# Reshaping a nanobody against PrtN

The target, pyocin activator protein PrtN: MQTVATRPTAKQIRTEKMSKMPTETRLMLIHGNTHIPLETVAKEYLNLSPEVARRKANAQSLPWPVISADGNKKSPKFVSVSALAEWLDQIESKAKDEWAKVRN

The starting nanobody, numbered sequentially like the target: QVQLVESGGGLVQAGGSLRLSCAASGSTDGINYMGWYRQAPGKQREVVATSIGGFSIRYADSVKGRFTISRDNDKNTVDLQMNNLKPEDTADYYCRASRLQSEDDTEDYWGQGTQVTVSS

A model of the two together, with the target as the first chain:
């Protein structure tokens, strides 16, 4: 007879569901919007000052597309949650390799 | 260049607590990964806790529920709160910081380490 697996607690179920939640959904919960100001994204996820973030956006050297409200270089700029989520998944995949300790 | 300085290590009795801090200085723009690693004498270095922009936080199974990583981007610091310490937590603790990118190699920076000794 196969041994009965222990039932997960409500907390364990909640933790498991959060760990499997799509990154885009998690970001929408955190930021409350489908588009996030450039300076906020750059500071939180790249640790860039606003000045450096704007310079890199103008040079198209950031890892995500930057959306301008009206195309003016001085207009407010945004990053979509979708683009940010895709990039974070790539970065987390790279960090997971180090976490798995497969390197010597 | 980025320099990392760890602090907060020391001798503590089992069941006690310590808080490690790592301060980054220099050209810190772009540092989006910070974490804590440890190496006990005669053993391989292992990851303890990591943070990507405060969003992706991971812990080794051996420290879950006891250790908490926290990050302050304004101060360029990452702390490790260690509670309910056990003798097997005895190790040199190292801070690591990186500029993780999707395509290119990372720039890795390591601190000099801070010793934690947990006595029974």
């Amino acid at each position: 007879m196969q041994t009965v697996a222990t039932r997960p607690t409500a907390k364990q179920i909640r933790t498991e569901k959060m760990s499997k939640m799509p990154t885009e959904t998690r970001l929408m919960l955190i930021h409350g919007n489908t588009h996030i100001p450039l300076e906020t994204v750059a500071k939180e996820y790249l640790n860039l000052s606003p000045e450096v973030a704007r310079r890199k956006a103008n040079a198209q050297s950031l890892p995500w597309p930057v959306i301008s409200a009206d195309g003016n270089k001085k207009s407010p700029k945004f990053v979509s949650v979708s683009a940010l989520a895709e990039w974070l998944d790539q970065i987390e995949s790279k960090a997971k390799d180090e976490w798995a300790k497969v390197r010597n | 260049q980025v320099q990392l300085v760890e602090s907060g290590g020391g001798l503590v009795q089992a069941g006690g607590s310590l808080r490690l801090s790592c301060a980054a200085s220099g050209s810190t723009d772009g540092i989006n990964y910070m974490g804590w690693y440890r190496q006990a004498p005669g053993k391989q270095r292992e990851v303890v806790a990591t943070s990507i922009g405060g969003f992706s936080i991971r812990y080794a199974d051996s420290v879950k529920g006891r250790f908490t990583i926290s990050r302050d981007n304004d101060k360029n610091t990452v702390d490790l709160q260690m509670n309910n310490l056990k003798p097997e937590d005895t190790a040199d603790y190292y801070c690591r910081a990186s500029r993780l990118q999707s395509e290119d190699d990372t720039e890795d920076y390591w601190g000099q380490g801070t010793q934690v000794t947990v006595s029974s």

Everything said here about structure and binding comes from computation, not measurement.

## Step 1: Gly30Leu + Phe55Trp

My read on Gly30Leu + Phe55Trp: probably no real difference in predicted affinity. In CDR1, Leu30 adds packing against the target's Leu46 and Leu48 but drops glycine's backbone hydrogen bond to Asn47. In CDR2, Trp55 fills much the same hydrophobic patch as phenylalanine, trading contact with Arg26 for a hydrogen bond to Glu92. The starting design remains our reference.

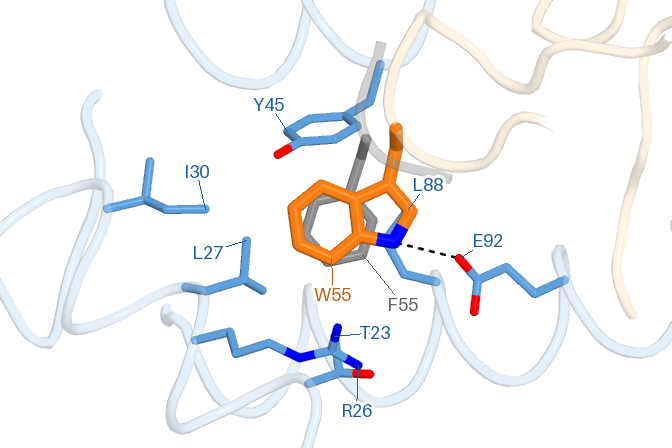
Phe55Trp among target Thr23, Arg26, Leu27, Ile30, Tyr45, Leu88 and Glu92, with the old side chain gray, the new orange and the target blue. In every panel, a dashed line is a polar contact in that particular model; only those that persist from model to model count as bonds in the text.

## Step 2: Arg58Leu

Swap in Arg58Leu and the binder is predicted to bind much like the reference. CDR2's Arg58 rests on the target's Trp99, close to the like-charged Lys96. Leucine removes that charge and packs against both, which sounds helpful but brings no clear benefit. Arginine stays.

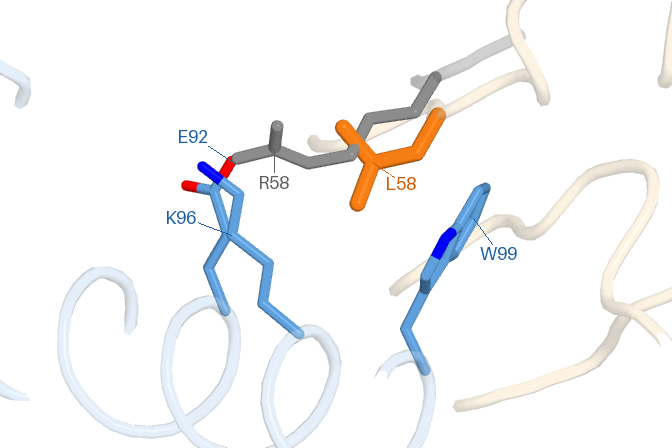
Arg58Leu beside target Glu92, Lys96 and Trp99.

## Step 3: Asp29Leu + Arg58Tyr

The computed binding call for Asp29Leu + Arg58Tyr is a loss. The reference has CDR1's Asp29 against the target's Leu48 and Arg58 against Trp99. The variant cannot be placed reliably, so there are no new contacts to explain the drop. Neither swap is kept.

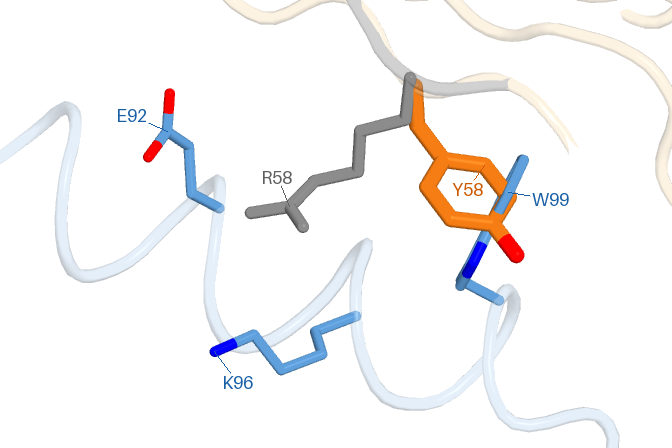
Arg58Tyr laid onto the earlier design's pose, near target Glu92, Lys96 and Trp99.

## Step 4: Ile31Val + Glu103Pro

With Ile31Val + Glu103Pro, the modelled interface is likely better than the reference's. In CDR1, Ile31 only grazed the target, whereas Val31 makes a backbone hydrogen bond to its Asn47. Neighboring Asn32 gains a bond to the target's Tyr45 backbone, while Gly30 loses one to Leu46.

In CDR3, Glu103 had no steady partner, but Pro103 bonds through its backbone to the target's Lys94. Proline may also stiffen the loop. The swaps share the credit and form the new reference.

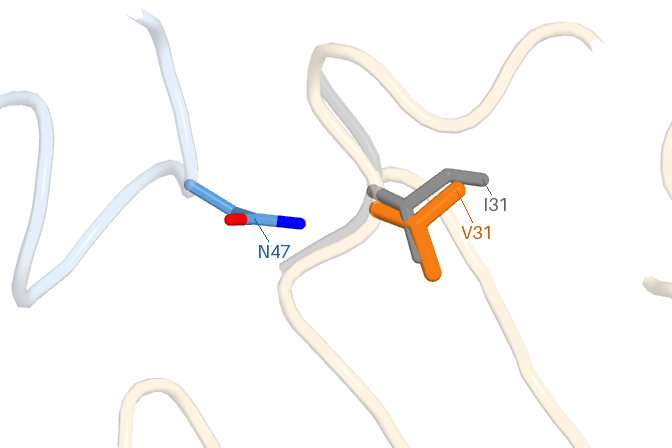
Ile31Val next to target Asn47.

## Step 5: Val31Ile + Gly53Glu

For Val31Ile + Gly53Glu, predicted binding deteriorates sharply, and no trustworthy pose emerges. Position 31 merely returns to a residue the starting design tolerated, so suspicion falls on CDR2. Gly53 lies just beside the target's Glu44, where glutamate could bring both crowding and charge repulsion. The reference stands.

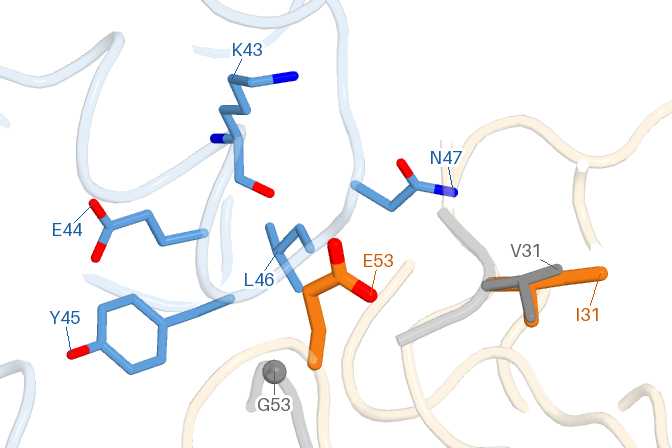
Gly53Glu and Val31Ile along target Lys43, Glu44, Tyr45, Leu46 and Asn47.

## Step 6: Asp29Pro + Thr50Lys

I read Asp29Pro + Thr50Lys as a probable loss in predicted affinity. Pro29 gives up the packing on the target's Leu48 and only brushes Asn47. In CDR2, Thr50 lightly touched Trp99, while lysine drifts near Ala95 and the like-charged Lys96. The binder's Ser56 also loses contact with Glu92. Little seems to replace what is lost, and both swaps are dropped.

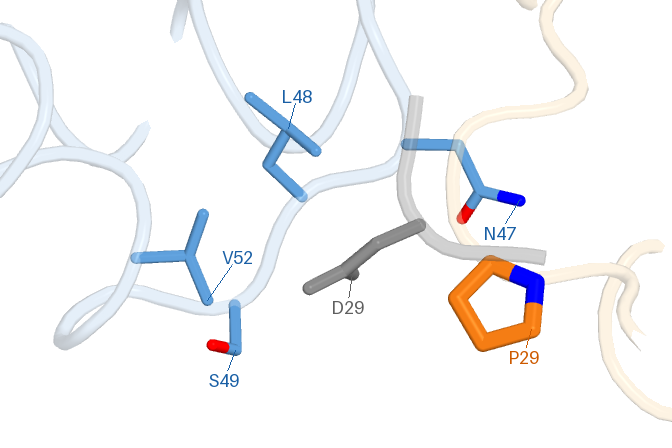
Asp29Pro near target Asn47, Leu48, Ser49 and Val52.

## Step 7: Asp29Tyr + Ile52Tyr

Put in Asp29Tyr + Ile52Tyr and the predicted binder ends up far weaker. Asp29 and CDR2's Ile52 sat against the target's Leu48 and Ile91, respectively. Large aromatic rings may not fit there, though without a dependable pose neither can be singled out. We keep the reference.

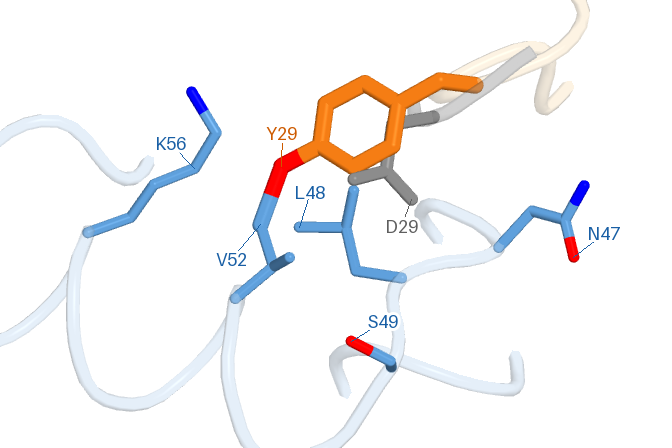
Asp29Tyr near target Asn47, Leu48, Ser49, Val52 and Lys56.

## Step 8: Gly30Asp + Pro103Thr

The predicted verdict on Gly30Asp + Pro103Thr is a loss. Asp30 forms a salt bridge with the target's Lys56, and Thr103 preserves the backbone bond to Lys94. But position 30's backbone bond moves from Asn47 to Leu46, and the binder's Val31 and Asn32 lose their bonds to Asn47 and Tyr45. A salt bridge may be poor payment for that network. Neither swap stays.

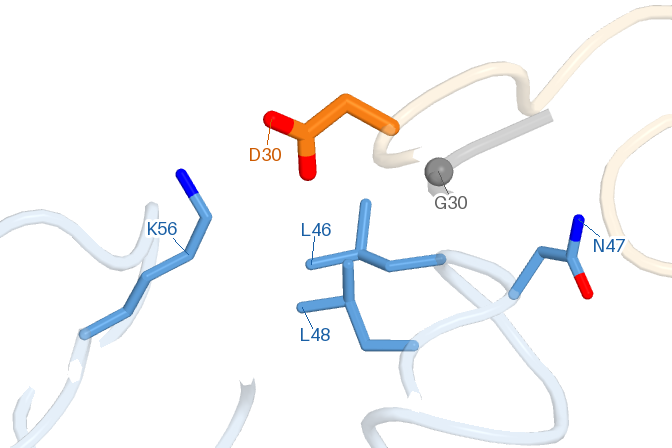
Gly30Asp beside target Leu46, Asn47, Leu48 and Lys56.

## Step 9: Ile52Leu + Leu100Arg

Ile52Leu + Leu100Arg likely gives a better computed interface than the reference. Leu52 retains contact with the target's Ile91 and extends it to Glu92. In CDR3, Arg100 packs on Ile91 as leucine did, and adds a salt bridge to Glu98. Arginine plausibly suits this helix because it offers a greasy stem and a charged tip.

The binder's Pro103 also meets Ile91, and Gly30 regains its bond to Leu46. The pair carries forward, with the credit undivided.

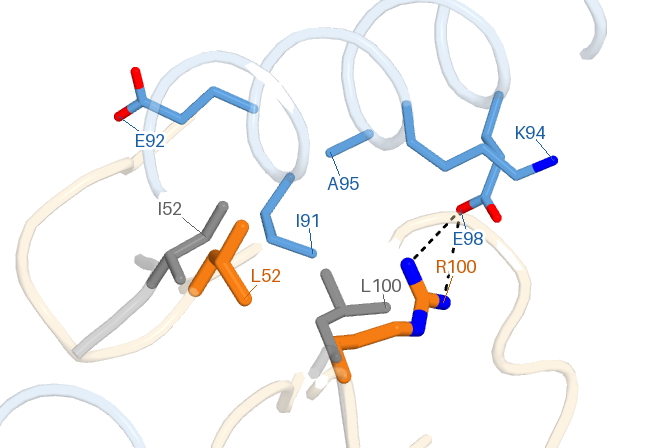
Leu100Arg and Ile52Leu against target Ile91, Glu92, Lys94, Ala95 and Glu98.

## Step 10: Ser56Phe + Gln101Met

For Ser56Phe + Gln101Met, modelled binding probably improves. In CDR2, Ser56 touched the target's Glu92, and phenylalanine reaches Leu88 as well. In CDR3, Met101 gives up glutamine's hydrogen bond to the target's Ser61 but adds packing on Leu46 and Lys56, keeping the Pro63 contact and the backbone bond to Trp87.

Next door to Phe56, Phe55 gains a backbone bond to Arg26, though Pro103 slips off Ile91. Covering more nonpolar surface is a plausible reason for the gain. This becomes the reference.

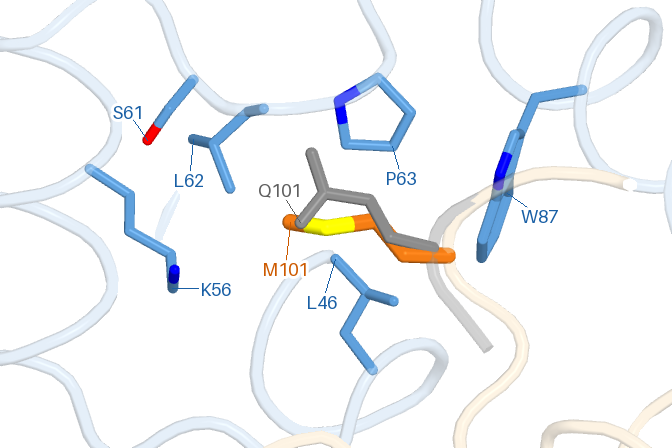
Gln101Met among target Leu46, Lys56, Ser61, Leu62, Pro63 and Trp87.

## Step 11: Leu52Arg + Arg96Lys

My take on Leu52Arg + Arg96Lys: a large drop in predicted affinity. Arg52 makes a salt bridge with the target's Glu92 but abandons Ile91. In CDR3, the shorter Lys96 hardly reaches Glu98, losing arginine's salt bridge. Either loss could matter, and extra packing by the binder's Pro103 does not rescue the pair. The reference holds.

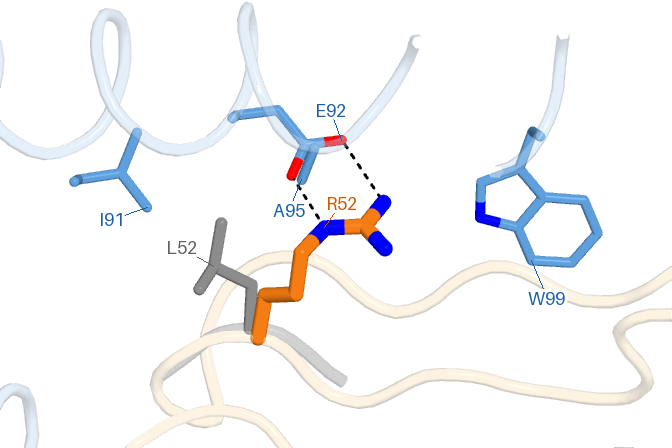
Leu52Arg near target Ile91, Glu92, Ala95 and Trp99.

## Step 12: Phe56Trp

Swap in Phe56Trp and the binder comes out weaker in the prediction. Tryptophan keeps the target's Leu88 and Glu92 and also reaches Thr23 and Arg26. However, the binder's Leu52 loses Glu92 and Asp29 loses Leu48, suggesting that the bigger ring nudges the whole binder out of place. Phenylalanine stays.

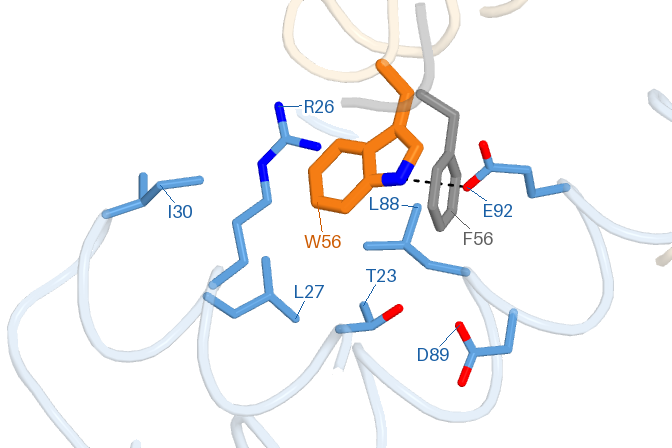
Phe56Trp among target Thr23, Arg26, Leu27, Ile30, Leu88, Asp89 and Glu92.

## Step 13: Asn32Ile + Leu52Ser

The computed call for Asn32Ile + Leu52Ser is a heavy loss, with no convincing pose. Isoleucine's side chain cannot reproduce Asn32's hydrogen bond to the target's Tyr45 backbone, and serine is probably too small and polar to cover Ile91 as leucine does. Either could be responsible, and neither is kept.

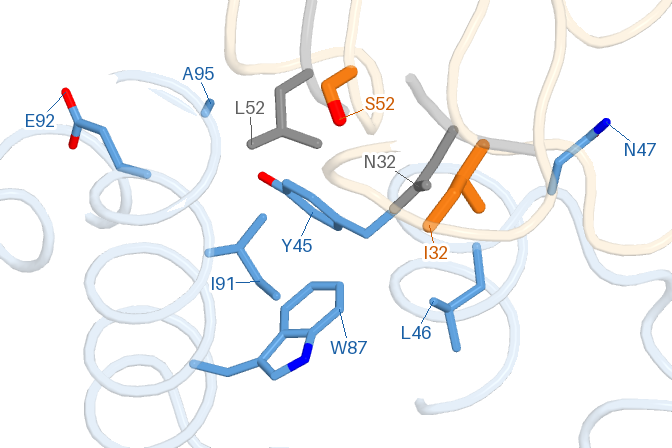
Asn32Ile and Leu52Ser near target Tyr45, Leu46, Asn47, Trp87, Ile91, Glu92 and Ala95.

## Step 14: Tyr33Ile

With Tyr33Ile, the predicted interface likely beats the reference's. CDR1's Tyr33 only skimmed the target's Ala95, while isoleucine packs against Trp99. That tryptophan changes partners, leaving the binder's Val47 and Arg58 for Arg96 and framework Tyr37, which also hydrogen-bonds to its backbone. The smaller side chain seems to make room for a better seating of Trp99. Ile33 joins the reference.

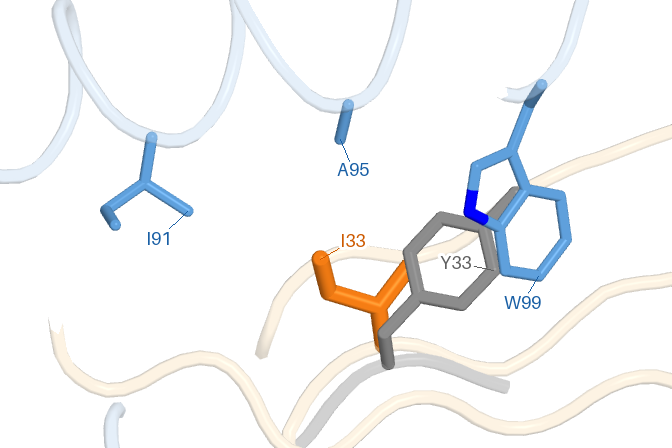
Tyr33Ile beside target Ile91, Ala95 and Trp99.

## Step 15: Thr28Asp + Ser102Gly

For Thr28Asp + Ser102Gly, predicted binding is essentially unchanged. CDR1's position 28 bonds to the target's Asn47 through its backbone, which aspartate does too. CDR3's position 102 scarcely meets Trp87 and Ile91 either way. Nearby, the binder's Arg100 gains packing while Ser98 and Pro103 lose contacts, perhaps an even trade. The reference stays.

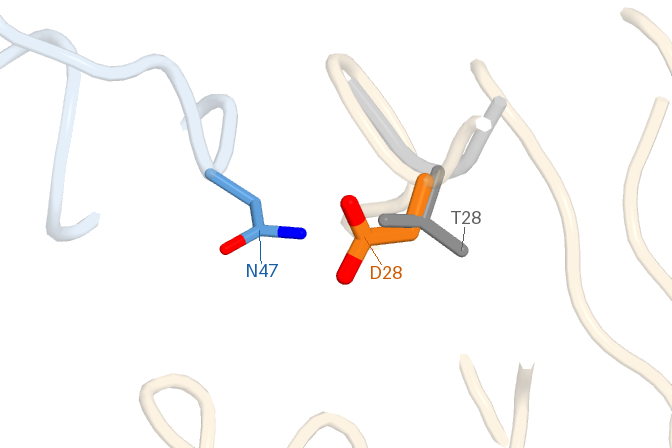
Thr28Asp next to target Asn47.

## Step 16: Val31Ser + Pro103Ala

I read Val31Ser + Pro103Ala as a steep fall in modelled affinity. Ser31 loses the backbone bond to the target's Asn47, and alanine is left skimming Gln90 and Ile91, where proline's ring packed. Trp99 also leaves the binder's Ile33, Tyr37 and Arg96 for its former partners, hinting that the disturbance spreads. Both swaps are discarded.

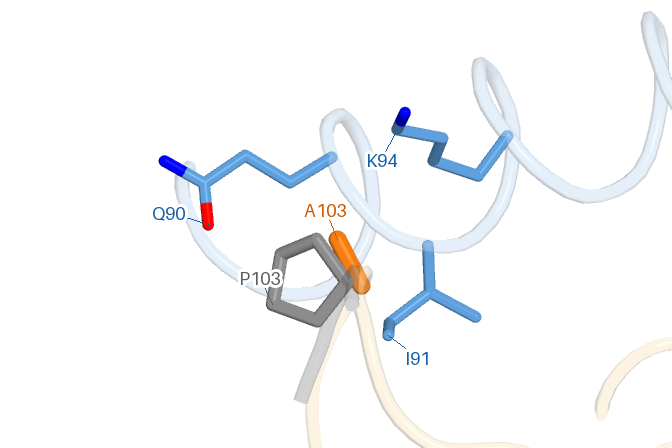
Pro103Ala near target Gln90, Ile91 and Lys94.

## Step 17: Asn32Arg + Ile33Ser

Bring in Asn32Arg + Ile33Ser and the binder is predicted to be much weaker. No reliable pose supports an explanation, but arginine may be too long for Asn32's spot by the target's Tyr45 and Leu46, and serine offers Trp99 little to pack against. The reference is unchanged.

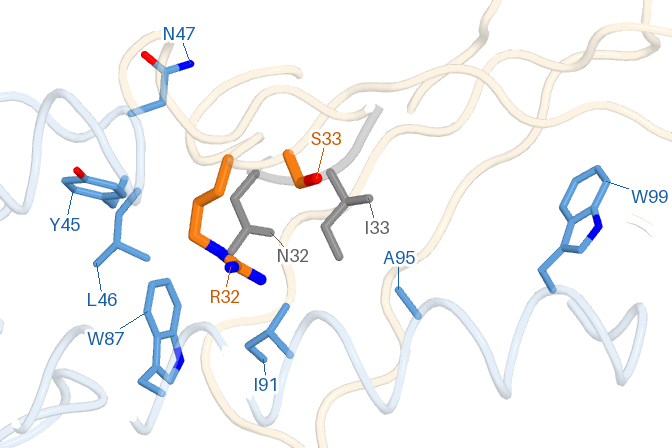
Asn32Arg and Ile33Ser near target Tyr45, Leu46, Asn47, Trp87, Ile91, Ala95 and Trp99.

## The final design

The best design is the reference from step 14, carrying Ile31Val + Tyr33Ile + Ile52Leu + Ser56Phe + Leu100Arg + Gln101Met + Glu103Pro. It is predicted to bind far better than the start, with a confidently modelled interface.

Its sequence: QVQLVESGGGLVQAGGSLRLSCAASGSTDGVNIMGWYRQAPGKQREVVATSLGGFFIRYADSVKGRFTISRDNDKNTVDLQMNNLKPEDTADYYCRASRRMSPDDTEDYWGQGTQVTVSS

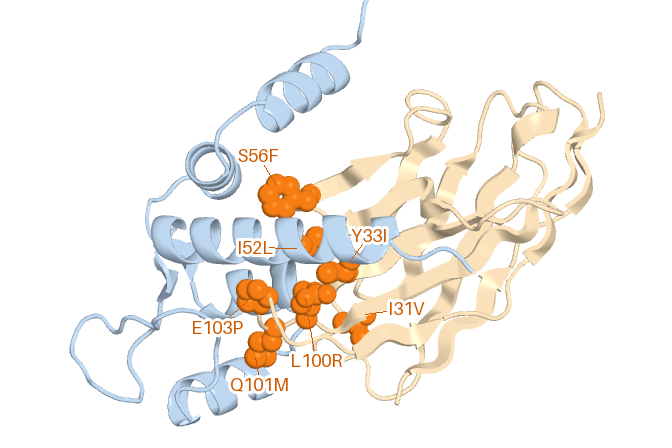
The final complex, with the target pale blue, the binder pale orange and side chains that differ from the start as orange spheres.

## What PrtN wants from a binder

Along the target's Tyr45 to Leu48, the predictions favor a CDR1 that hydrogen-bonds closely to the chain, with Asp29, Gly30, a compact Val31 and a polar Asn32.

Elsewhere they favor hydrophobic side chains of the right size. The binder's Phe55 covers the patch around target Leu27, Ile30, Tyr45 and Leu88, with Phe56 alongside. Met101 lies against Leu46 and Pro63. The target's Ile91 is shared by Leu52, Pro103 and the stem of Arg100, whose tip pairs with Glu98. The target's Trp99 sits best with Ile33, supported by Tyr37 and Arg96.

The predictions discourage extra bulk at binder position 56, salt bridges bought at the expense of packing or backbone bonds, and probably an acid at 53. Small polar residues at 31, 33 or 52 also fare badly, although those warnings, like most here, come from paired swaps. Positions 28, 58 and 102 appear to offer some freedom.